Scientist: A phenylalanine on a short helix stands out in this site on a bacterial DUF2442 domain-containing protein. Our binder is a nanobody, numbered sequentially.

Target: MYPRIKNVVPTDDYKLILTFTNDEVKVFDVTPYLNKGFFKQLKDESYFKSVKAFMDSIQWKNGQDFCPDVLYLDSKNKESTTNSFG

Starting binder: QVQLVESGGGLVQAGGSLRLACIASGRTSSIGAMAWFRQAPGKEREFVAAISRSGRATYYGESVKGRFTISRDNAKNTVYLQMNRLKPEDTAVYFCAAQRGSGIDEEDPKDYAFWGQGTQVTVSS

Predicted complex (target, then binder):
């Protein structure tokens, strides 16, 4: 079982800074999802920033979510931070 | 492997209601969103409704919005489609579909890895 999400911080450029239960910090790019389906609503920046950690994953106000394994496997390690500030 | 089995189809008069169910079995922990599609004779498969992995986000095709409700019971690995105010135009085979993990476009059949065999819904006038 891969680590789960314990914290999320949205950015101004449709990325998510994710802190996992093993204290890894990774960046997930939401951009590929913005054009269709459930995630079209995320193009509204105010709405995008409504994301919260929820039930070992993340969720937006109207219920959009991701599989937590997708969040872990498709995120990239945050370069140069080494999690020293988190 | 995931298997999807639909039930609840049948013959109903216009204005009536039906509730479809789709039970998932096998390796269900990797399932993302689930959806219903339908196909009438001689027509392309049409998106009906989708529901997110958690069951909290829904999305509907324009022809069914306001009449159909999709819901999900993850403890039972089951997705439901409540169909109200049925019209003859709703006559079709209804297919349940499930994503593996996540997908980009819930309306696109190509985003779904697993499909049921379908259940017939016939709405008479």
């Amino acid at each position: 079982m891969y680590p789960r999400i314990k914290n999320v911080v949205p950015t101004d450029d449709y990325k998510l800074i994710l802190t996992f239960t093993n204290d890894e910090v990774k960046v997930f790019d939401v951009t590929p999802y913005l054009n269709k389906g459930f995630f079209k609503q995320l193009k509204d920046e105010s709405y995008f920033k409504s994301v919260k950690a929820f039930m070992d994953s993340i969720q937006w106000k109207n219920g959009q979510d991701f599989c937590p394994d997708v969040l872990y496997l498709d995120s990239k390690n945050k370069e140069s931070t080494t999690n020293s500030f988190g | 492997q995931v298997q999807l089995v639909e039930s609840g189809g049948g013959l109903v008069q216009a204005g009536g209601s039906l509730r479809l169910a789709c039970i998932a079995s096998g390796r269900t922990s990797s399932i993302g969103a689930m959806a219903w599609f339908r196909q009438a004779p001689g027509k392309e498969r049409e998106f009906v409704a989708a529901i997110s992995r958690s069951g909290r986000a829904t999305y509907y095709g324009e022809s069914v919005k306001g009449r159909f409700t999709i819901s999900r019971d993850n403890a039972k690995n089951t997705v439901y489609l409540q169909m109200n105010r049925l019209k003859p135009e709703d006559t079709a085979v209804y297919f349940c579909a499930a994503q593996r993990g996540s997908g980009i476009d819930e309306e696109d059949p190509k985003d779904y890895a697993f499909w049921g065999q379908g259940t017939q819904v016939t709405v008479s006038s």

Colleague: That is target F38. Every structure and outcome here is a computational prediction, with no assay behind it. Each mutant is compared with the template, the best design so far, and its substitutions carry forward only if it improves on it.

Scientist: What are R56S and S102P together predicted to do to target engagement?

Colleague: They probably weaken it. Binder R56 in CDR2 hydrogen-bonds to target Q59 and lies against G63, while S102 in CDR3 grazes target F66, C67 and V70. The mutant has no reliable pose. Serine may lack arginine's reach, or proline may distort the loop.

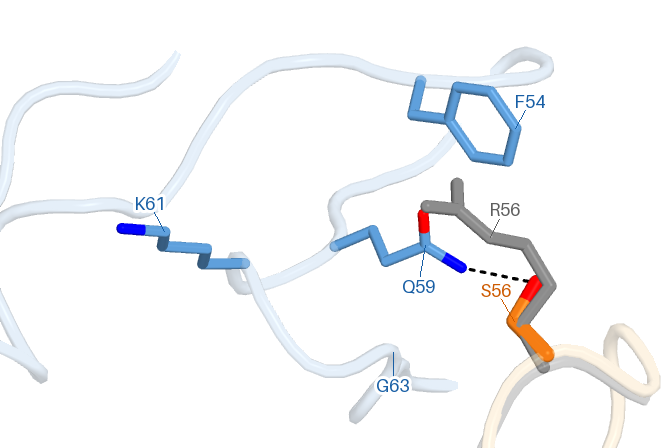
R56S near target Q59, K61 and G63, with the old side chain gray, the new one orange and target residues blue. Each close-up shows one of several predicted models, with close polar atoms joined by dashes; a bond that most other predictions lack is treated as absent in the text.

Scientist: Is A57F with I104Y expected to make a better or a worse binder?

Colleague: A worse one, by prediction. A57 in CDR2 fits against target F38 and G63, and I104 in CDR3 against target Y33. With both rings added, the binder cannot be placed confidently. Either could crowd its neighbours.

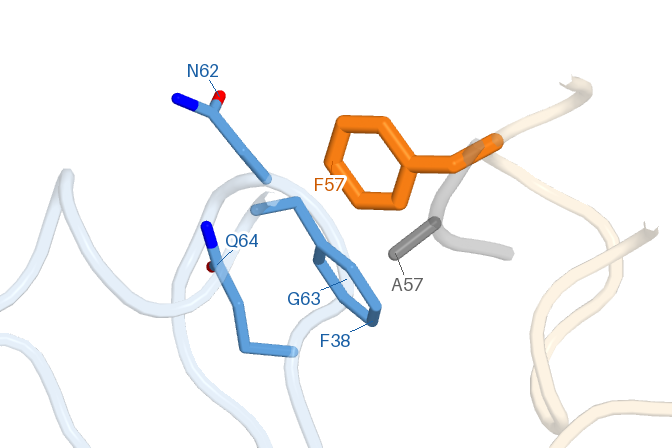
A57F beside target F38, G63 and Q64.

Scientist: Is A33F predicted to bind less well than the template?

Colleague: Yes, the prediction is for weaker binding. Binder A33 in CDR1 rests its methyl group on target F38, and phenylalanine leaves the pose uncertain. Aromatic rings often pair well, but there seems to be no room for another here.

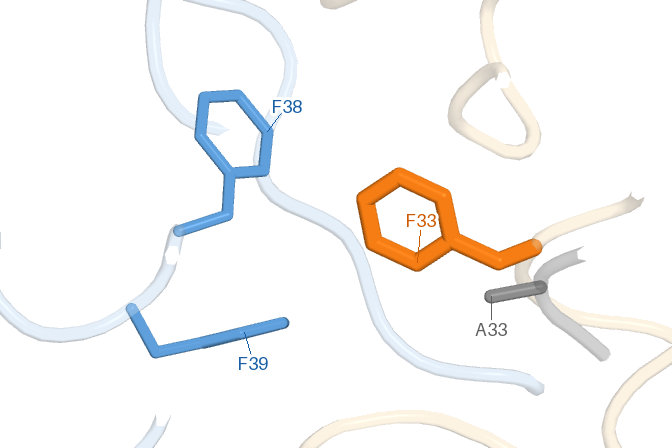
A33F beside target F38 and F39.

Scientist: Is the A50Y and S102V mutant worse in modelled binding?

Colleague: Yes, it is predicted to be worse, with no dependable pose. A50 in CDR2 also lines the space around target F38, which tyrosine could overfill. Valine replaces a serine that only skims the target, and its share is unknown.

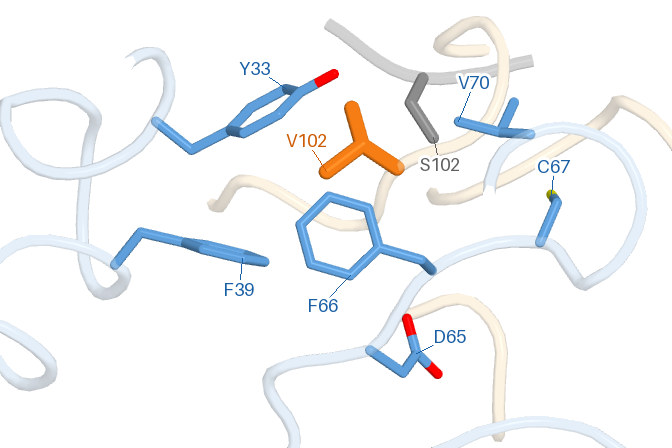
S102V near target F66, C67 and V70.

Scientist: Quick check on S52R: gain, loss, or wash?

Colleague: A predicted loss. S52 in CDR2 is another small residue against target F38. Arginine yields no convincing complex, plausibly because a long, charged side chain cannot fit so close to the ring.

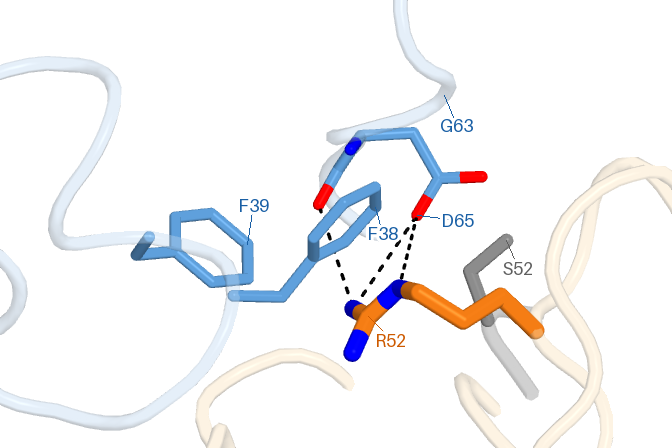
S52R near target F38, G63 and D65.

Scientist: Do I51P and S52Y improve complementarity?

Colleague: No, predicted binding worsens and the pose becomes unclear. Tyrosine again enlarges binder position 52 beside target F38. I51 hardly meets that ring, but proline removes a backbone hydrogen-bond donor and could disturb the base of CDR2.

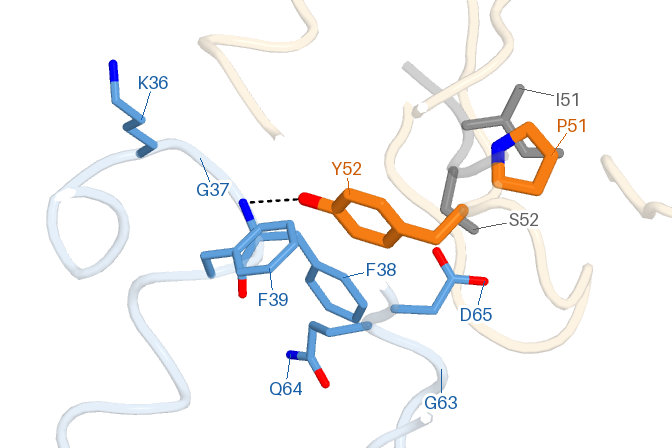
S52Y and I51P near target F38, G63 and D65.

Scientist: Predict the consequence of S52T with T58S.

Colleague: Weaker engagement is predicted, with no trustworthy pose. Threonine adds just a methyl group against target F38, while serine removes one from a CDR2 position that only brushes it. Position 52 may be very tight, though this pair cannot establish that.

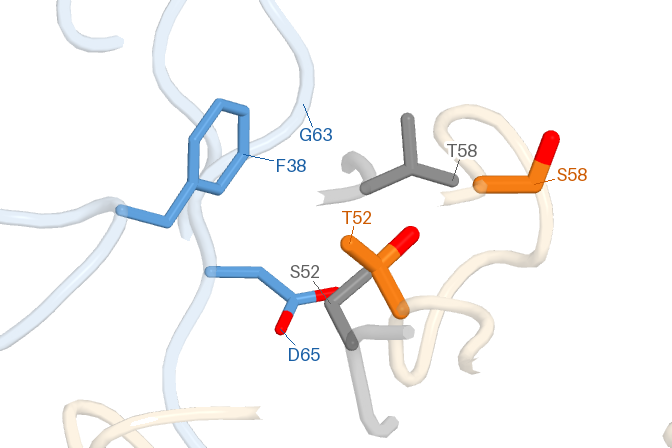
S52T and T58S near target F38, G63 and D65.

Scientist: Is P109E predicted to leave us with a better or a worse binder?

Colleague: A worse one, as modelled. P109 in CDR3 has no lasting contact with the target, yet glutamate makes the placement uncertain. Contacts don't explain this; perhaps proline holds the loop in shape.

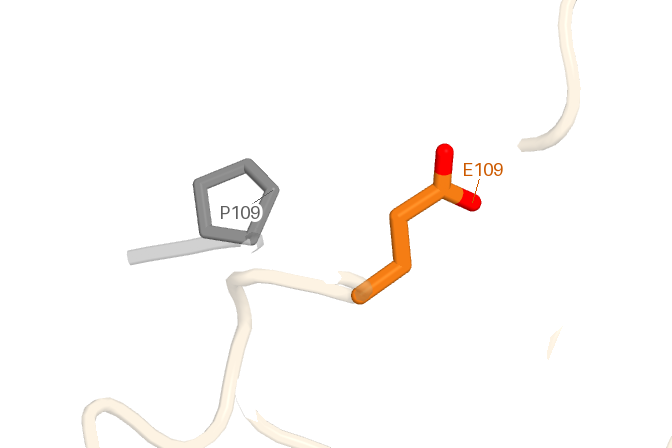
P109E, with no target residue close enough to be drawn.

Scientist: Is A50S expected to bind less well?

Colleague: Yes, weaker binding is predicted. The packing of binder A50 on target F38 gives way to an unresolved pose. Together with the tyrosine mutant, this suggests that the position needs something both small and nonpolar.

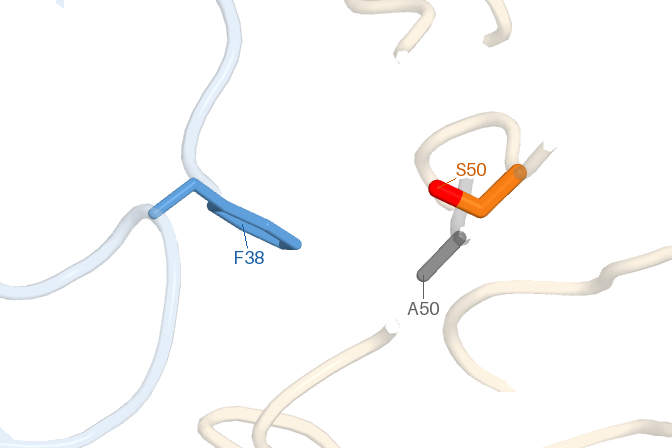
A50S beside target F38.

Scientist: Is S54G worse than the template in computed binding?

Colleague: No, it is predicted to be far better, and becomes the template. Glycine gives up this CDR2 serine's hydrogen bond to target Q59 but keeps the backbone bond to target D65. Binder I104 gains packing on target P32, while binder R53 loses its salt bridge to D65. Those contacts hardly explain so large a gain. Glycine may let the turn adopt a more comfortable shape.

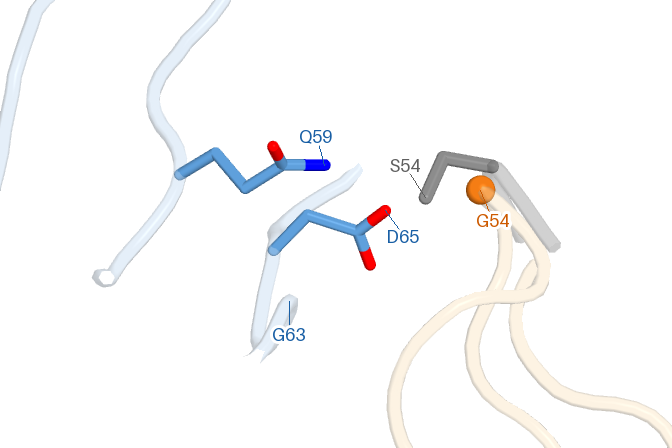
S54G near target Q59, G63 and D65.

Scientist: G101P: gain, loss, or wash?

Colleague: A computed loss. G101 in CDR3 grazes target C67 and V70, and proline packs against C67. However, binder S102 loses its packing on V70, and binder R56 its hydrogen bond to the target K61 backbone. Stiffening the loop may shift how the binder sits.

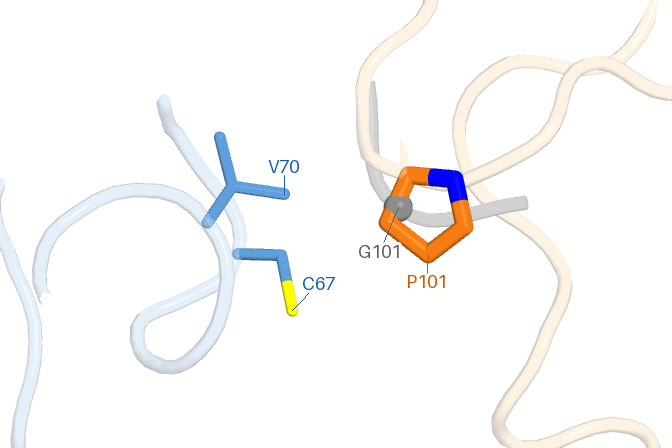
G101P beside target C67 and V70.

Scientist: Does G101E improve the fit?

Colleague: No, predicted binding worsens greatly. Glutamate only skims target V70, binder S102 again comes off that residue, and binder I104 leaves target P32. A charge probably suits this nonpolar patch poorly, and nearby target D74 may repel it.

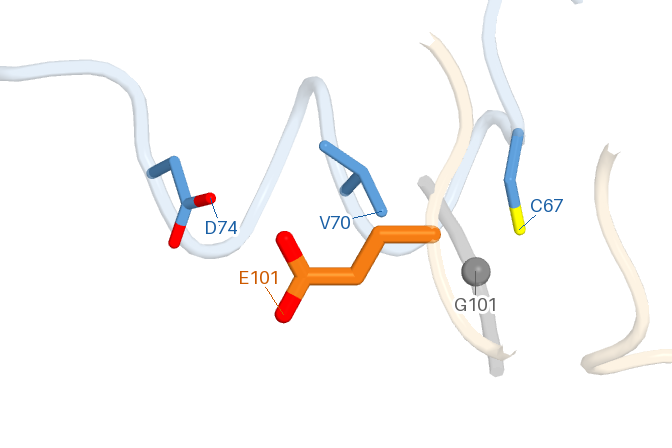
G101E near target C67, V70 and D74.

Scientist: What follows from G54E with E106Y?

Colleague: Much weaker engagement is expected, without a credible pose. Binder G54 bonds through its backbone to target D65, so glutamate would put like charges close together. Tyrosine adds bulk where E106 in CDR3 meets target F38. Either could be responsible.

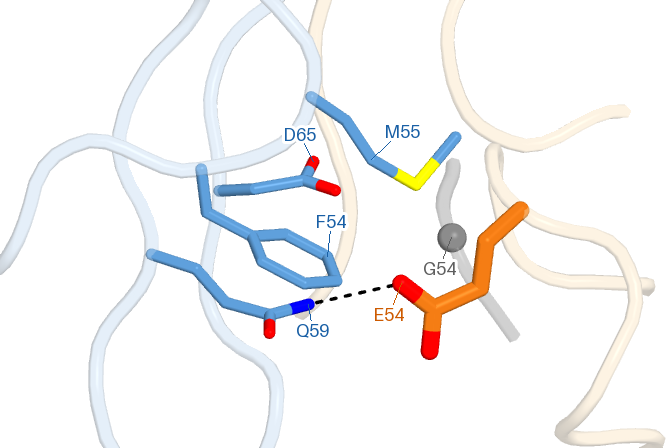
G54E near target Q59 and D65.

Scientist: Is Y59E expected to make a better or a worse binder?

Colleague: A better one by prediction, so it joins the template. Binder Y59 in CDR2 lies against target G37, F38 and K40 and hydrogen-bonds to K40. Glutamate keeps only the F38 packing, with no salt bridge to that lysine. Binder A57 and I104 lose contact with target Q64 and P32, respectively, but binder E106 gains a hydrogen bond to the F38 backbone. Removing the ring may let CDR3 settle there.

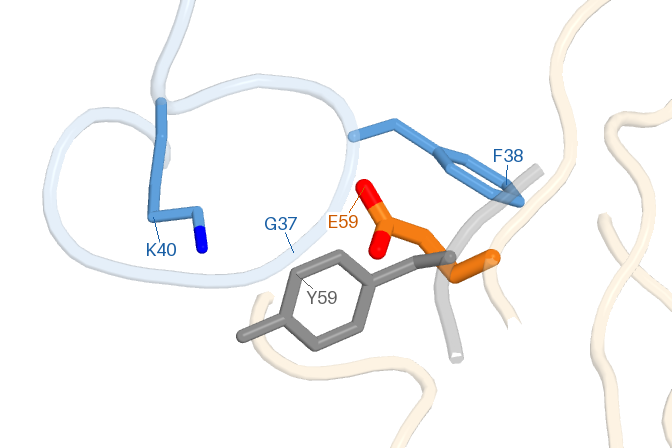
Y59E near target G37, F38 and K40.

Scientist: Is weaker binding predicted for I51V with E106D?

Colleague: No, better binding is predicted, and both carry forward. Valine still only brushes target F38. Aspartate keeps glutamate's packing on target G37 and F38 and its bond to the F38 backbone. Binder A57 and I104 regain target Q64 and P32, and binder S102 hydrogen-bonds to the target C67 backbone. The shorter acid may draw the surfaces together, though valine could contribute.

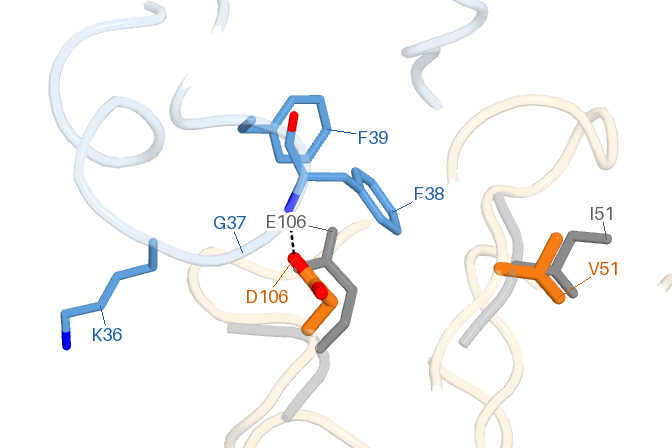
E106D and I51V near target G37, F38 and F39.

Scientist: Is the E59S and G101P mutant worse than the template?

Colleague: No, it is predicted to be better, and both are kept. In this template binder E59 rests on target G37; serine contacts F38 as well. Proline again packs on target C67. Binder R53 loses its backbone bond to target D65 and its packing on P68, and binder S102 leaves target F66. Proline alone hurt an earlier template, so either serine outweighs it or the intervening substitutions accommodate it.

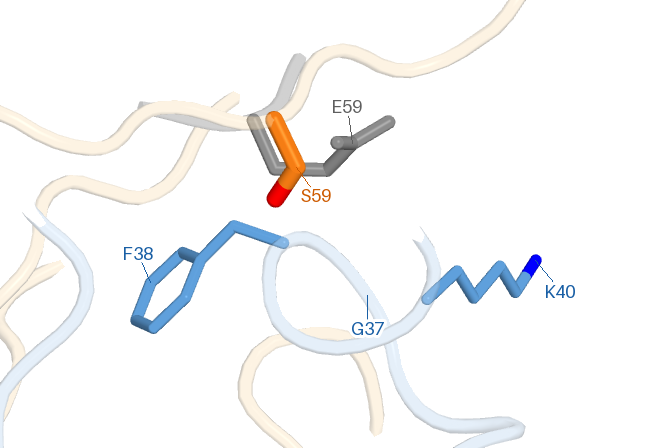
E59S near target G37, F38 and K40.

Scientist: And D106E: gain, loss, or wash?

Colleague: A large predicted loss. Glutamate makes the same contacts with target G37 and F38, and binder I104 gains target K36. But binder A33 comes off F38, and binder E107 off G37. The extra methylene seems to hold the surfaces apart, which supports a role for aspartate in the earlier gain.

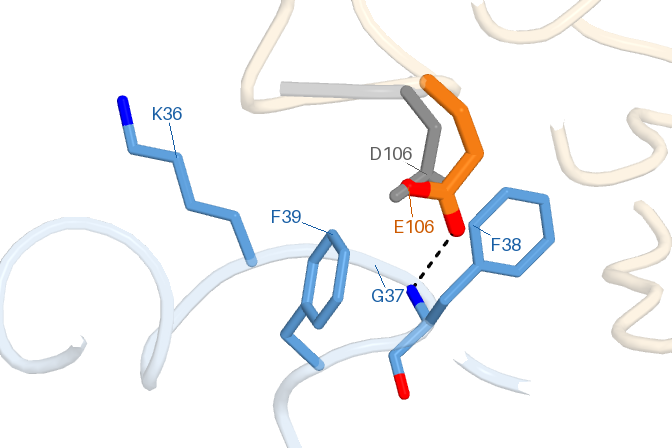
D106E near target K36, G37 and F38.

Scientist: Does T58A with D106E improve complementarity?

Colleague: No, modelled binding is far worse. Alanine, like threonine, scarcely reaches target F38. Glutamate keeps aspartate's contacts, but binder A33 again loses the ring. D106E alone behaves similarly, so alanine evidently offers no rescue.

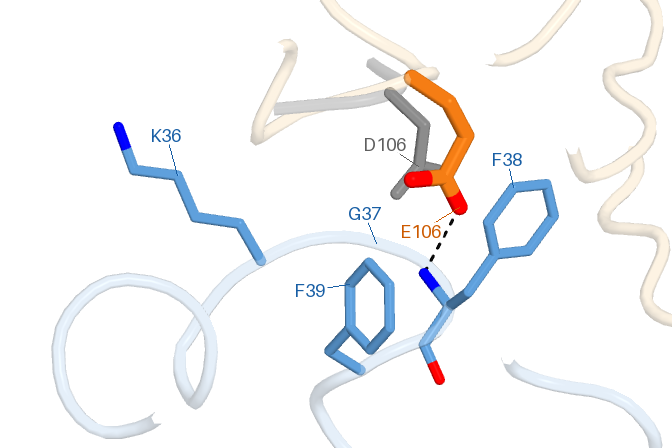
D106E beside target G37, F38 and F39.

Scientist: Which design is best overall?

Colleague: The one carrying I51V, S54G, Y59S, G101P and E106D. It has a confidently modelled interface and is predicted to bind far better than the start.

Final binder: QVQLVESGGGLVQAGGSLRLACIASGRTSSIGAMAWFRQAPGKEREFVAAVSRGGRATSYGESVKGRFTISRDNAKNTVYLQMNRLKPEDTAVYFCAAQRPSGIDDEDPKDYAFWGQGTQVTVSS

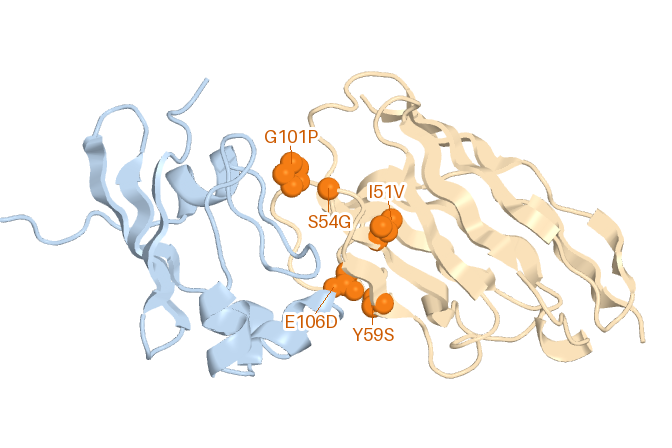
The final complex, with the target pale blue, the binder pale orange and side chains that differ from the start as orange spheres.

Scientist: So what does this target want from a binder?

Colleague: The predictions favor small side chains around target F38: alanine at binder positions 33, 50 and 57, and serine at 52 and 59. At 106 they favor aspartate, which bonds to the F38 backbone with a shorter reach than glutamate. At 54 they favor glycine, its backbone bonded to target D65.

Around that core, the best model has binder R53 bonded to the target F66 backbone, R56 bonded to target Q59 and the K61 backbone, I104 against target Y33, and D105 salt-bridged to target K36. Proline at 101 meets target C67, but is favored only in combination.

The predictions argue against crowding F38, placing a polar group at binder position 50, putting glutamate at 101 or 106, and replacing P109 with glutamate, even though it lies away from the target.